Interviewer: The target is a Colicin D C-terminal domain-containing protein from Pasteurellaceae.

Target sequence: MQESIIEHLNDVETIEFGRYRLEGSRVFYNKITGMAVVIDKDGNFVTAFIPKDEPDMNRFQLSNYLKSGYLR

Starting nanobody, numbered sequentially: QVQLVESGGGLVQAGGSLTLSCVASGRTSSLKTMGWFRQAPGKEREFVAAIYLRLGITNYADSVKGRFTISRDDAKNTVYLQMNSLKPEETAVYYCAAALRYLYNFPVEDFDYWGQGTQVTVSS

A model of the two together, with the target as the first chain:
């Protein structure tokens, strides 16, 4: 697992909230950096990215995640 | 204030199997990484395997991949090392170690707590 992912997981501002696409996934989100890290149910790294809203494209990934816990 | 106690060491023939256990006690809720090191006579303590307690992610030294498995039982605050296909060169004292952070590499100096060790002897 990459050093930057480990630093994210150790950050005191990182919280576990919600799920990503597949059932049993875990999302670790940091509101200061904007980074979300996704771990699957077996503990494998899936992806890391900054969820965003793109109003011009009618896409509200960050807002929907913060409201519902479902990161898509 | 964490104590680590290893068990399960002993004598085994080459090609055999052995399971080590490490029970953590005290203020264990802050532990993030637990792992195993080993030290053969005249050699430095070397990394064997680690697990991220909350996440379940495992890491292995290249020399043991495919033969050793680290696992945990959170209800018992216990970490296990299943060792299969043991080789005589794996004769060593095996130490349990624990850290207050998730570690991205596993140098000896980054672990906060250590057990007293358990002897594993693999006869040829």
């Amino acid at each position: 697992m990459q050093e930057s992912i480990i630093e994210h997981l150790n950050d005191v501002e990182t919280i576990e909230f919600g799920r990503y696409r597949l059932e049993g996934s875990r999302v670790f989100y940091n509101k200061i950096t904007g980074m979300a890290v996704v771990i699957d149910k077996d503990g494998n790294f899936v992806t890391a990215f900054i969820p965003k809203d793109e109003p011009d494209m009618n896409r509200f990934q960050l807002s929907n995640y913060l409201k519902s816990g479902y990161l898509r | 204030q964490v104590q680590l106690v290893e068990s399960g060491g002993g004598l085994v023939q080459a090609g055999g199997s052995l399971t080590l256990s490490c029970v953590a006690s005290g203020r264990t809720s802050s532990l993030k990484t637990m792992g195993w090191f080993r030290q053969a006579p005249g050699k430095e303590r070397e990394f064997v395997a680690a697990i991220y307690l909350r996440l379940g992610i495992t890491n292995y030294a290249d020399s043991v991949k495919g033969r050793f498995t680290i696992s945990r039982d959170d209800a018992k605050n216990t970490v296990y090392l299943q060792m299969n296909s043991l080789k005589p060169e794996e004769t060593a004292v095996y130490y349990c170690a624990a850290a207050l952070r998730y570690l991205y590499n596993f140098p000896v100096e980054d672990f906060d707590y250590w057990g007293q060790g358990t002897q594993v002897t693999v006869s040829s």

Designer: Every structure and binding effect here is computed by a predictive model, not measured.

Interviewer: The first trial makes Y52A+Y102E+Y104K in the binder. Tyr52 in CDR2 rests on target Ile6. In CDR3, Tyr102 rests on target Leu9 and Asn10, with a backbone hydrogen bond to Asn10, and Tyr104 on target Glu3 and Ile6. Tighter or looser binding?

Designer: Looser, the model predicts, and it finds no reliable pose. Trading three aromatic rings for a methyl group and two charges probably leaves the target helix's nonpolar face poorly covered.

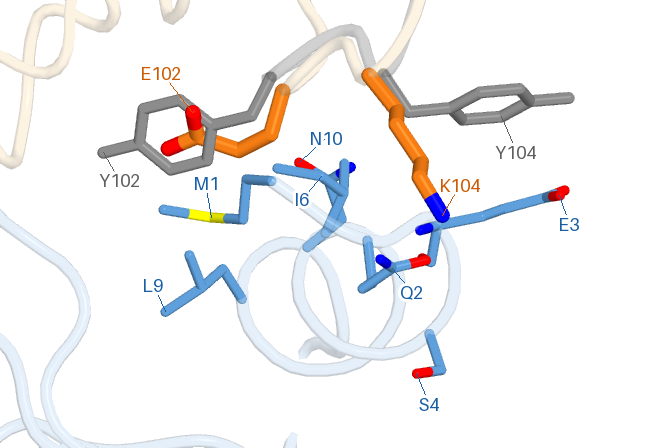
Y102E and Y104K laid onto the parent's pose near target Glu3, Ile6, Leu9 and Asn10, with old side chains gray, new ones orange and target residues blue. In every panel, a dashed line is a polar contact in that particular model; the text counts only contacts that most of the models share.

Interviewer: Y102N+Y104P replaces just the two CDR3 tyrosines on that helix. Is binding preserved?

Designer: No, predicted binding is reduced, and the placement is uncertain. Asparagine offers less packing surface and proline may distort the loop, so either could be responsible.

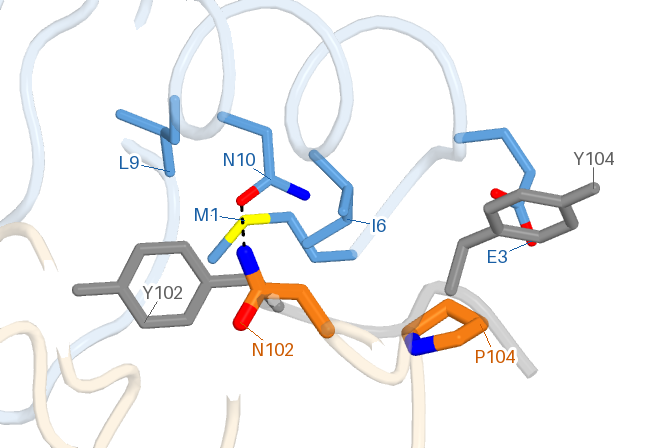
Y102N and Y104P near target Glu3, Ile6, Leu9 and Asn10.

Interviewer: Next is R54F+L55A+I57L in CDR2. Arg54 forms a salt bridge with target Glu16 and a backbone hydrogen bond to target Arg26, near its like charge. Leu55 touches target Phe28, and Ile57 target Met1 and Gly43. Would this bind any differently from the parent?

Designer: Yes, more weakly in the prediction, with no trustworthy pose. Losing the salt bridge and shortening Leu55 may outweigh any relief of charge repulsion.

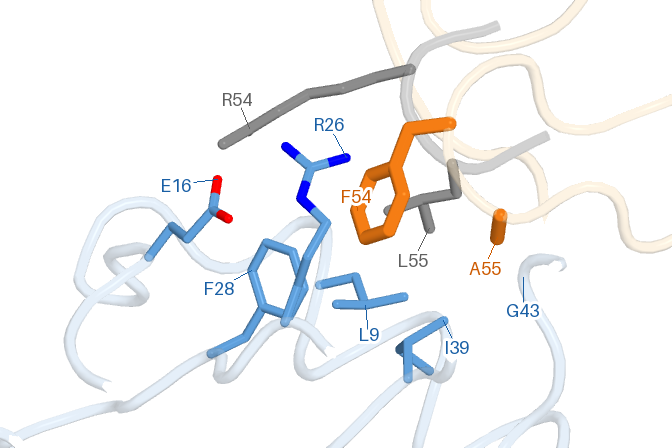
L55A and R54F near target Glu16, Arg26 and Phe28.

Interviewer: Y52W+Y102R+Y104I changes the three tyrosines around target Ile6, Leu9 and Asn10. Does it bind more or less avidly?

Designer: Apparently neither; predicted binding looks unchanged, so the parent stays. In a shifted pose, Trp52 meets target Leu9 and Phe28, and Ile104 meets target Gln2, Ile5 and Ile6. Arg102 keeps the backbone bond to target Asn10 and hydrogen-bonds to target Leu9's backbone. These new contacts plausibly make up for the old ones.

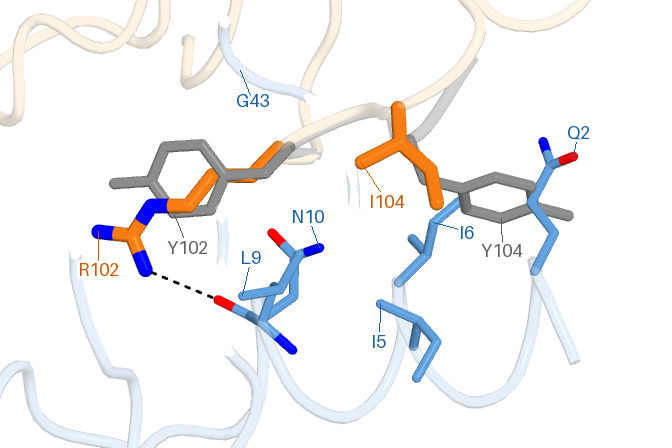
Y104I and Y102R near target Ile5, Ile6, Leu9 and Asn10, with the old binder laid onto the new pose.

Interviewer: Now Y52E+L103Y+Y104V. Tyr52 and Tyr104 both lean on target Ile6, which Leu103 only grazes. Is this a poorer binder than the parent?

Designer: No, it is predicted to be better, and becomes the parent. Glu52 and Tyr103 make no lasting contact, while Val104 sits against target Gln2 and Ile6. The pose shifts: Ile57 leaves target Met1 and Gly43, and Arg54 gives up its bond to target Arg26 to lie on target Val12 and hydrogen-bond to the backbones of target Asp11 and Thr14. That reseating may explain the gain, but no single mutation can claim it.

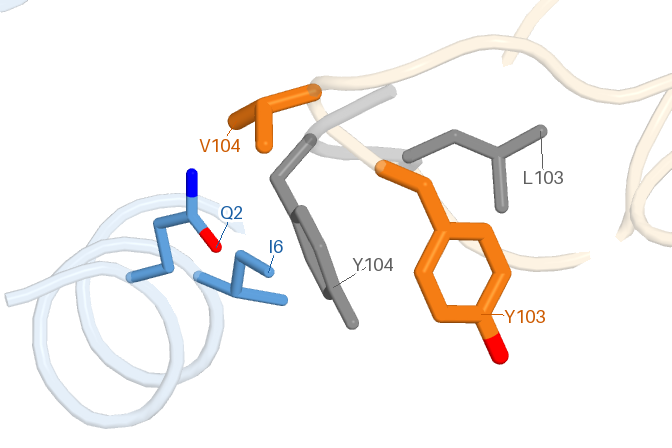
Y104V and L103Y near target Gln2 and Ile6, with the old binder laid onto the new pose.

Interviewer: In G56W+T58Y, the outgoing Gly56 has a backbone hydrogen bond to target Arg26, and Thr58 brushes target Asp42 and Gly43. Stronger or weaker?

Designer: Much weaker, by prediction, and the complex loses its defined arrangement. Glycine may permit a close approach or a backbone turn that tryptophan cannot, though Tyr58 could contribute too.

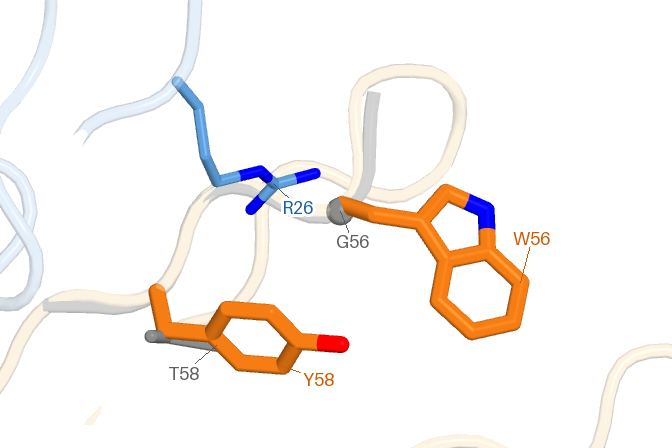
G56W and T58Y laid onto the parent's pose near target Arg26.

Interviewer: R54F+T58N+V104G alters Arg54 on the target's Asp11 to Thr14 loop, the lightly touching Thr58, and Val104 on target Gln2 and Ile6. Tighter or looser?

Designer: Far looser in the model, with no dependable pose. Phenylalanine's ring cannot replace arginine's hydrogen bonds, and glycine has no side chain to pack, so two anchors probably go together.

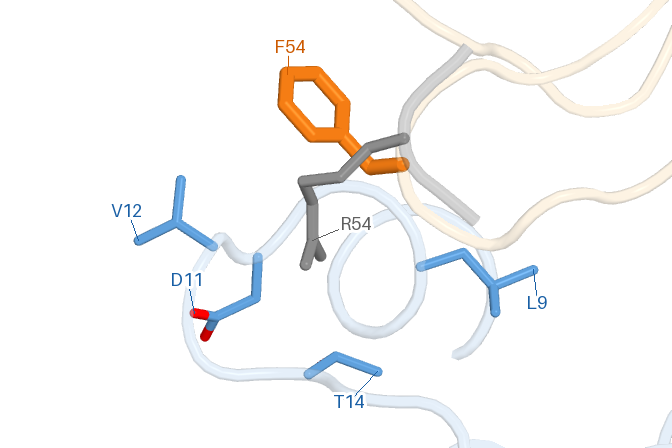
R54F laid onto the parent's pose near target Asp11, Val12 and Thr14.

Interviewer: Take L55K+R101K. Leu55 nestles against target Leu9 and Phe28, its backbone bonded to target Arg26. Arg101 in CDR3 forms a salt bridge with target Glu7 and touches target Asn10. Is binding preserved?

Designer: No, predicted binding falls sharply, and no clear pose emerges. Lys55 would bring charge into a nonpolar patch. Lys101 keeps the charge but lacks arginine's flat tip, which may also matter.

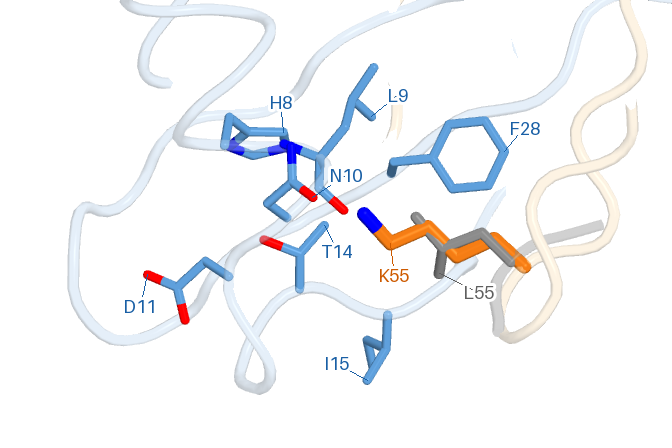
L55K laid onto the parent's pose near target Leu9 and Phe28.

Interviewer: T58Y+R101F+N105G replaces Thr58 beside target Asp42 and Gly43, Arg101 at target Glu7 and Asn10, and Asn105, which skims target Gln2. Any difference from the parent?

Designer: Yes, it is expected to bind more weakly, though it holds a pose. Tyr58 makes only glancing contacts and Gly105 nothing steady. Phe101 lies on target Ile6 and Asn10, but that packing may not repay the lost salt bridge.

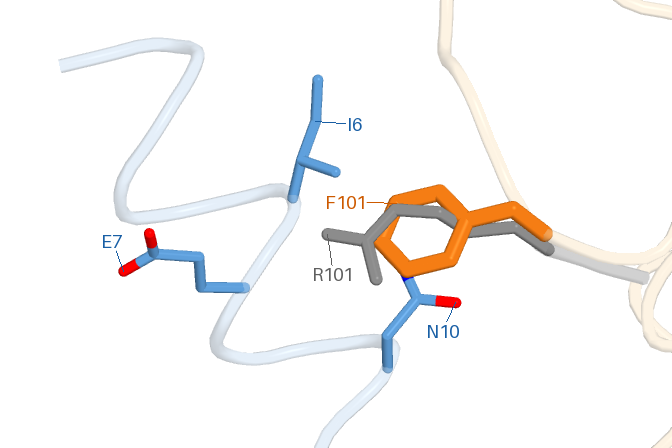
R101F near target Ile6, Glu7 and Asn10.

Interviewer: With G56R+Y102D, out go Gly56, bonded to target Arg26, and Tyr102, which covers target Leu9 and bonds through its backbone to target Asn10. More or less avid binding?

Designer: Far less avid, it seems, as the model cannot settle on a placement. Arg56 would add bulk and positive charge beside target Arg26, while a short, charged aspartate probably covers target Leu9 poorly.

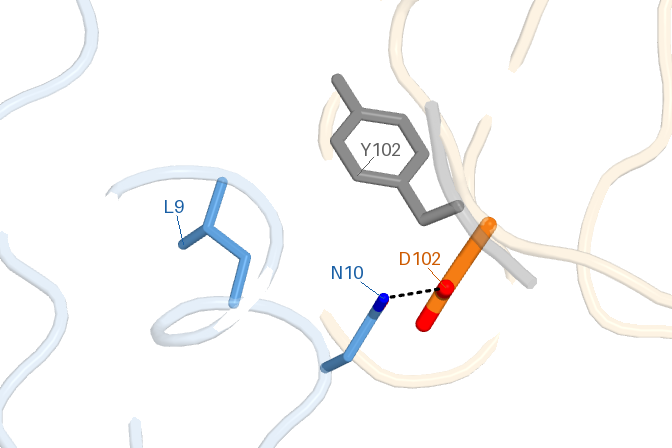
Y102D near target Leu9 and Asn10.

Interviewer: Next, N59S+R101H. Asn59 in CDR2 hydrogen-bonds to target Gly43's backbone, and Arg101 pairs with target Glu7. Is this a poorer binder?

Designer: Yes, a much poorer one in the prediction, without a convincing pose. Serine may be too short for that bond, and mostly neutral histidine is an unlikely salt-bridge partner.

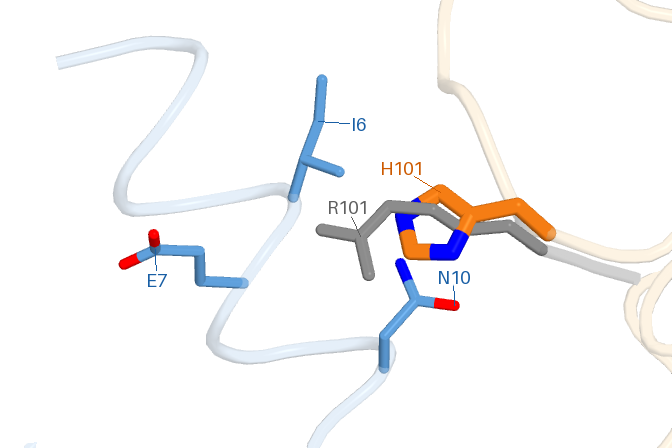
R101H near target Ile6, Glu7 and Asn10.

Interviewer: N59A+R101K+Y102W changes those same residues, plus Tyr102 on target Leu9. Stronger or weaker?

Designer: Predicted binding is far weaker, and the pose is unresolved. Alanine's side chain cannot hydrogen-bond, and the lysine and larger ring may fit badly. The effects cannot be separated.

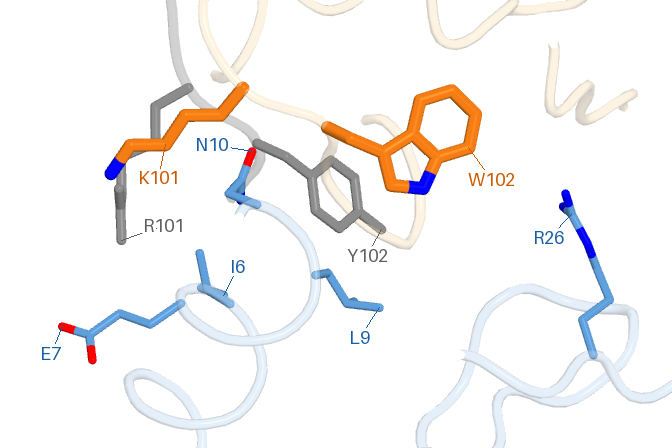
Y102W and R101K near target Glu7, Leu9 and Asn10.

Interviewer: L55M+R101N+Y102L replaces Leu55 and Tyr102, both against target Leu9, and Arg101 at target Glu7. Tighter or looser?

Designer: Much looser, computationally, with no firm placement. Methionine and leucine are nonpolar, so the missing charge at 101 is a reasonable suspect, though altered shape could matter as much.

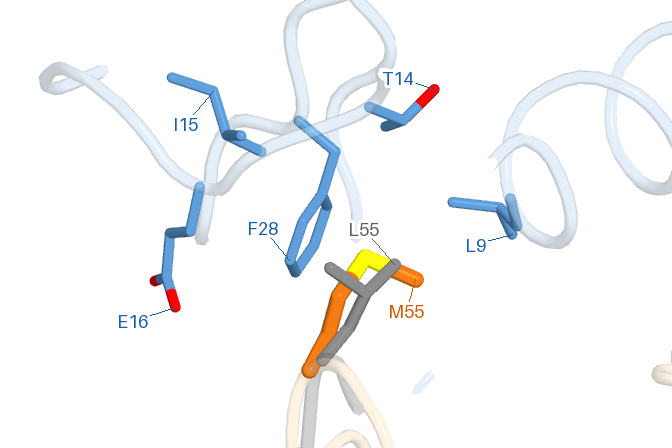
L55M laid onto the parent's pose near target Leu9 and Phe28.

Interviewer: Now T58N+V104F. Thr58 just reaches target Asp42 and Gly43, and Val104 rests on target Gln2 and Ile6. Is binding preserved?

Designer: Preserved and improved, the model says, making this the parent. Phe104 reaches target Ile5, Ile6, Leu9, Ile39 and Phe45, while Asn58 stays marginal. Binder Lys65 gains contact with target Asp42, and Ile57 loses target Leu9. A ring filling the nonpolar patch between helix and strand is the likeliest explanation, although it is not tested alone.

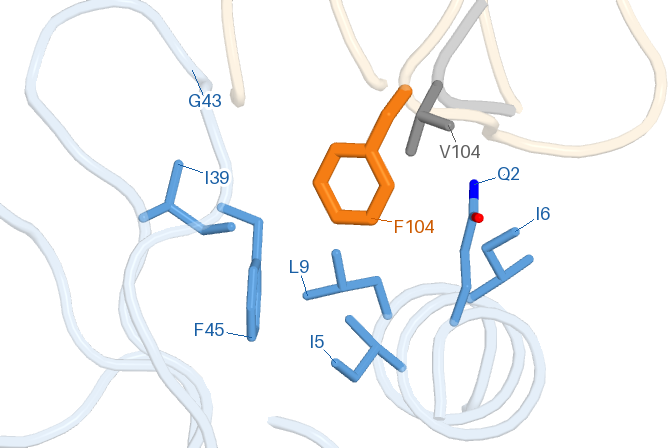
V104F among target Ile5, Ile6, Leu9, Ile39 and Phe45.

Interviewer: N58H+Y102N swaps Asn58, at the fringe of target Asp42 and Gly43, and Tyr102 on target Leu9. Would it bind any differently?

Designer: Yes, far more weakly by prediction, with no credible pose. Since position 58 hardly touches the target, I suspect the loss of Tyr102's cover over target Leu9.

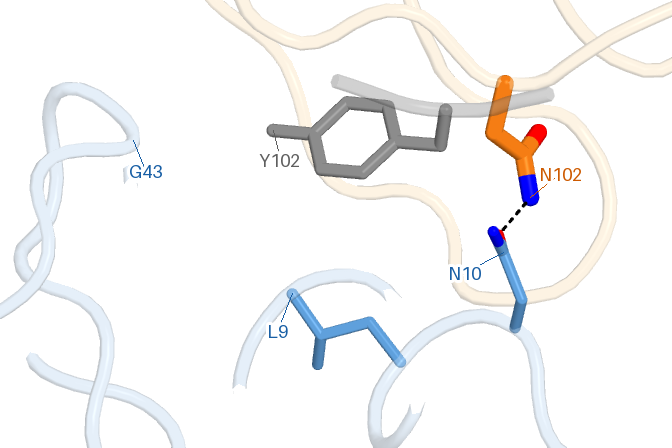
Y102N near target Leu9 and Asn10.

Interviewer: In N58I+A99G, the outgoing Asn58 grazes target Asp42 and Gly43, and Ala99 in CDR3 has no steady contact. More or less avid?

Designer: More avid, the prediction suggests, so both mutations are kept. Ile58 still only grazes the same residues and Gly99 stays clear, so their own contacts do not explain it. Neighbouring Ile57 gains packing on target Leu9 and Ile39, perhaps through a subtle loop adjustment.

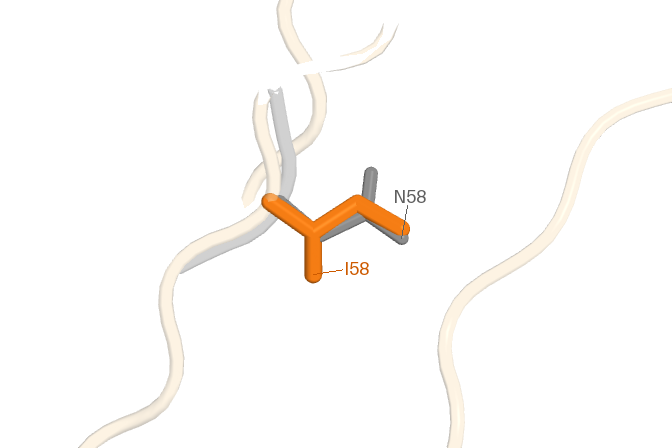
N58I, with no target residue close enough to be drawn.

Interviewer: Which design is best overall?

Designer: That one, carrying Y52E+T58I+A99G+L103Y+Y104F relative to the start. Its predicted binding is far better, and its modelled interface is confident.

Final sequence: QVQLVESGGGLVQAGGSLTLSCVASGRTSSLKTMGWFRQAPGKEREFVAAIELRLGIINYADSVKGRFTISRDDAKNTVYLQMNSLKPEETAVYYCAAGLRYYFNFPVEDFDYWGQGTQVTVSS

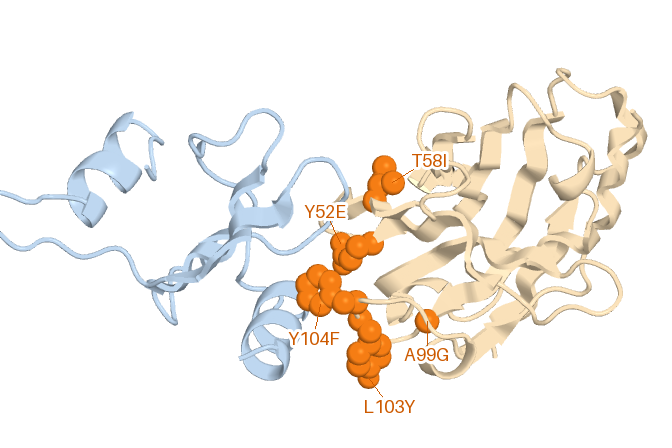
The whole final complex, with the target pale blue, the binder pale orange and side chains differing from the start as orange spheres.

Interviewer: What does this target want from a binder?

Designer: The predictions favor nonpolar cover for target Ile5, Ile6, Leu9, Phe28 and Ile39. Binder Phe104, Leu55 and Ile57 provide it, with Tyr102 on target Leu9 and Tyr103 now on target Ile6.

Around that core, they favor hydrogen bonds to the target's loop backbone, from Arg54 to target Asp11 and Thr14 and from Asn59 to target Asp42 and Gly43. Glycine suits 56, beside target Arg26. Arginine is the favored choice at 101, against target Asn10, although its salt bridge is absent from the final model. Positions 52 and 58 accept quite different side chains.

The predictions argue against charge or a shorter side chain at 55, bulk at 56, small polar or acidic residues at 102, and glycine, proline or lysine at 104. Every trial combines mutations, so each of these preferences remains an inference.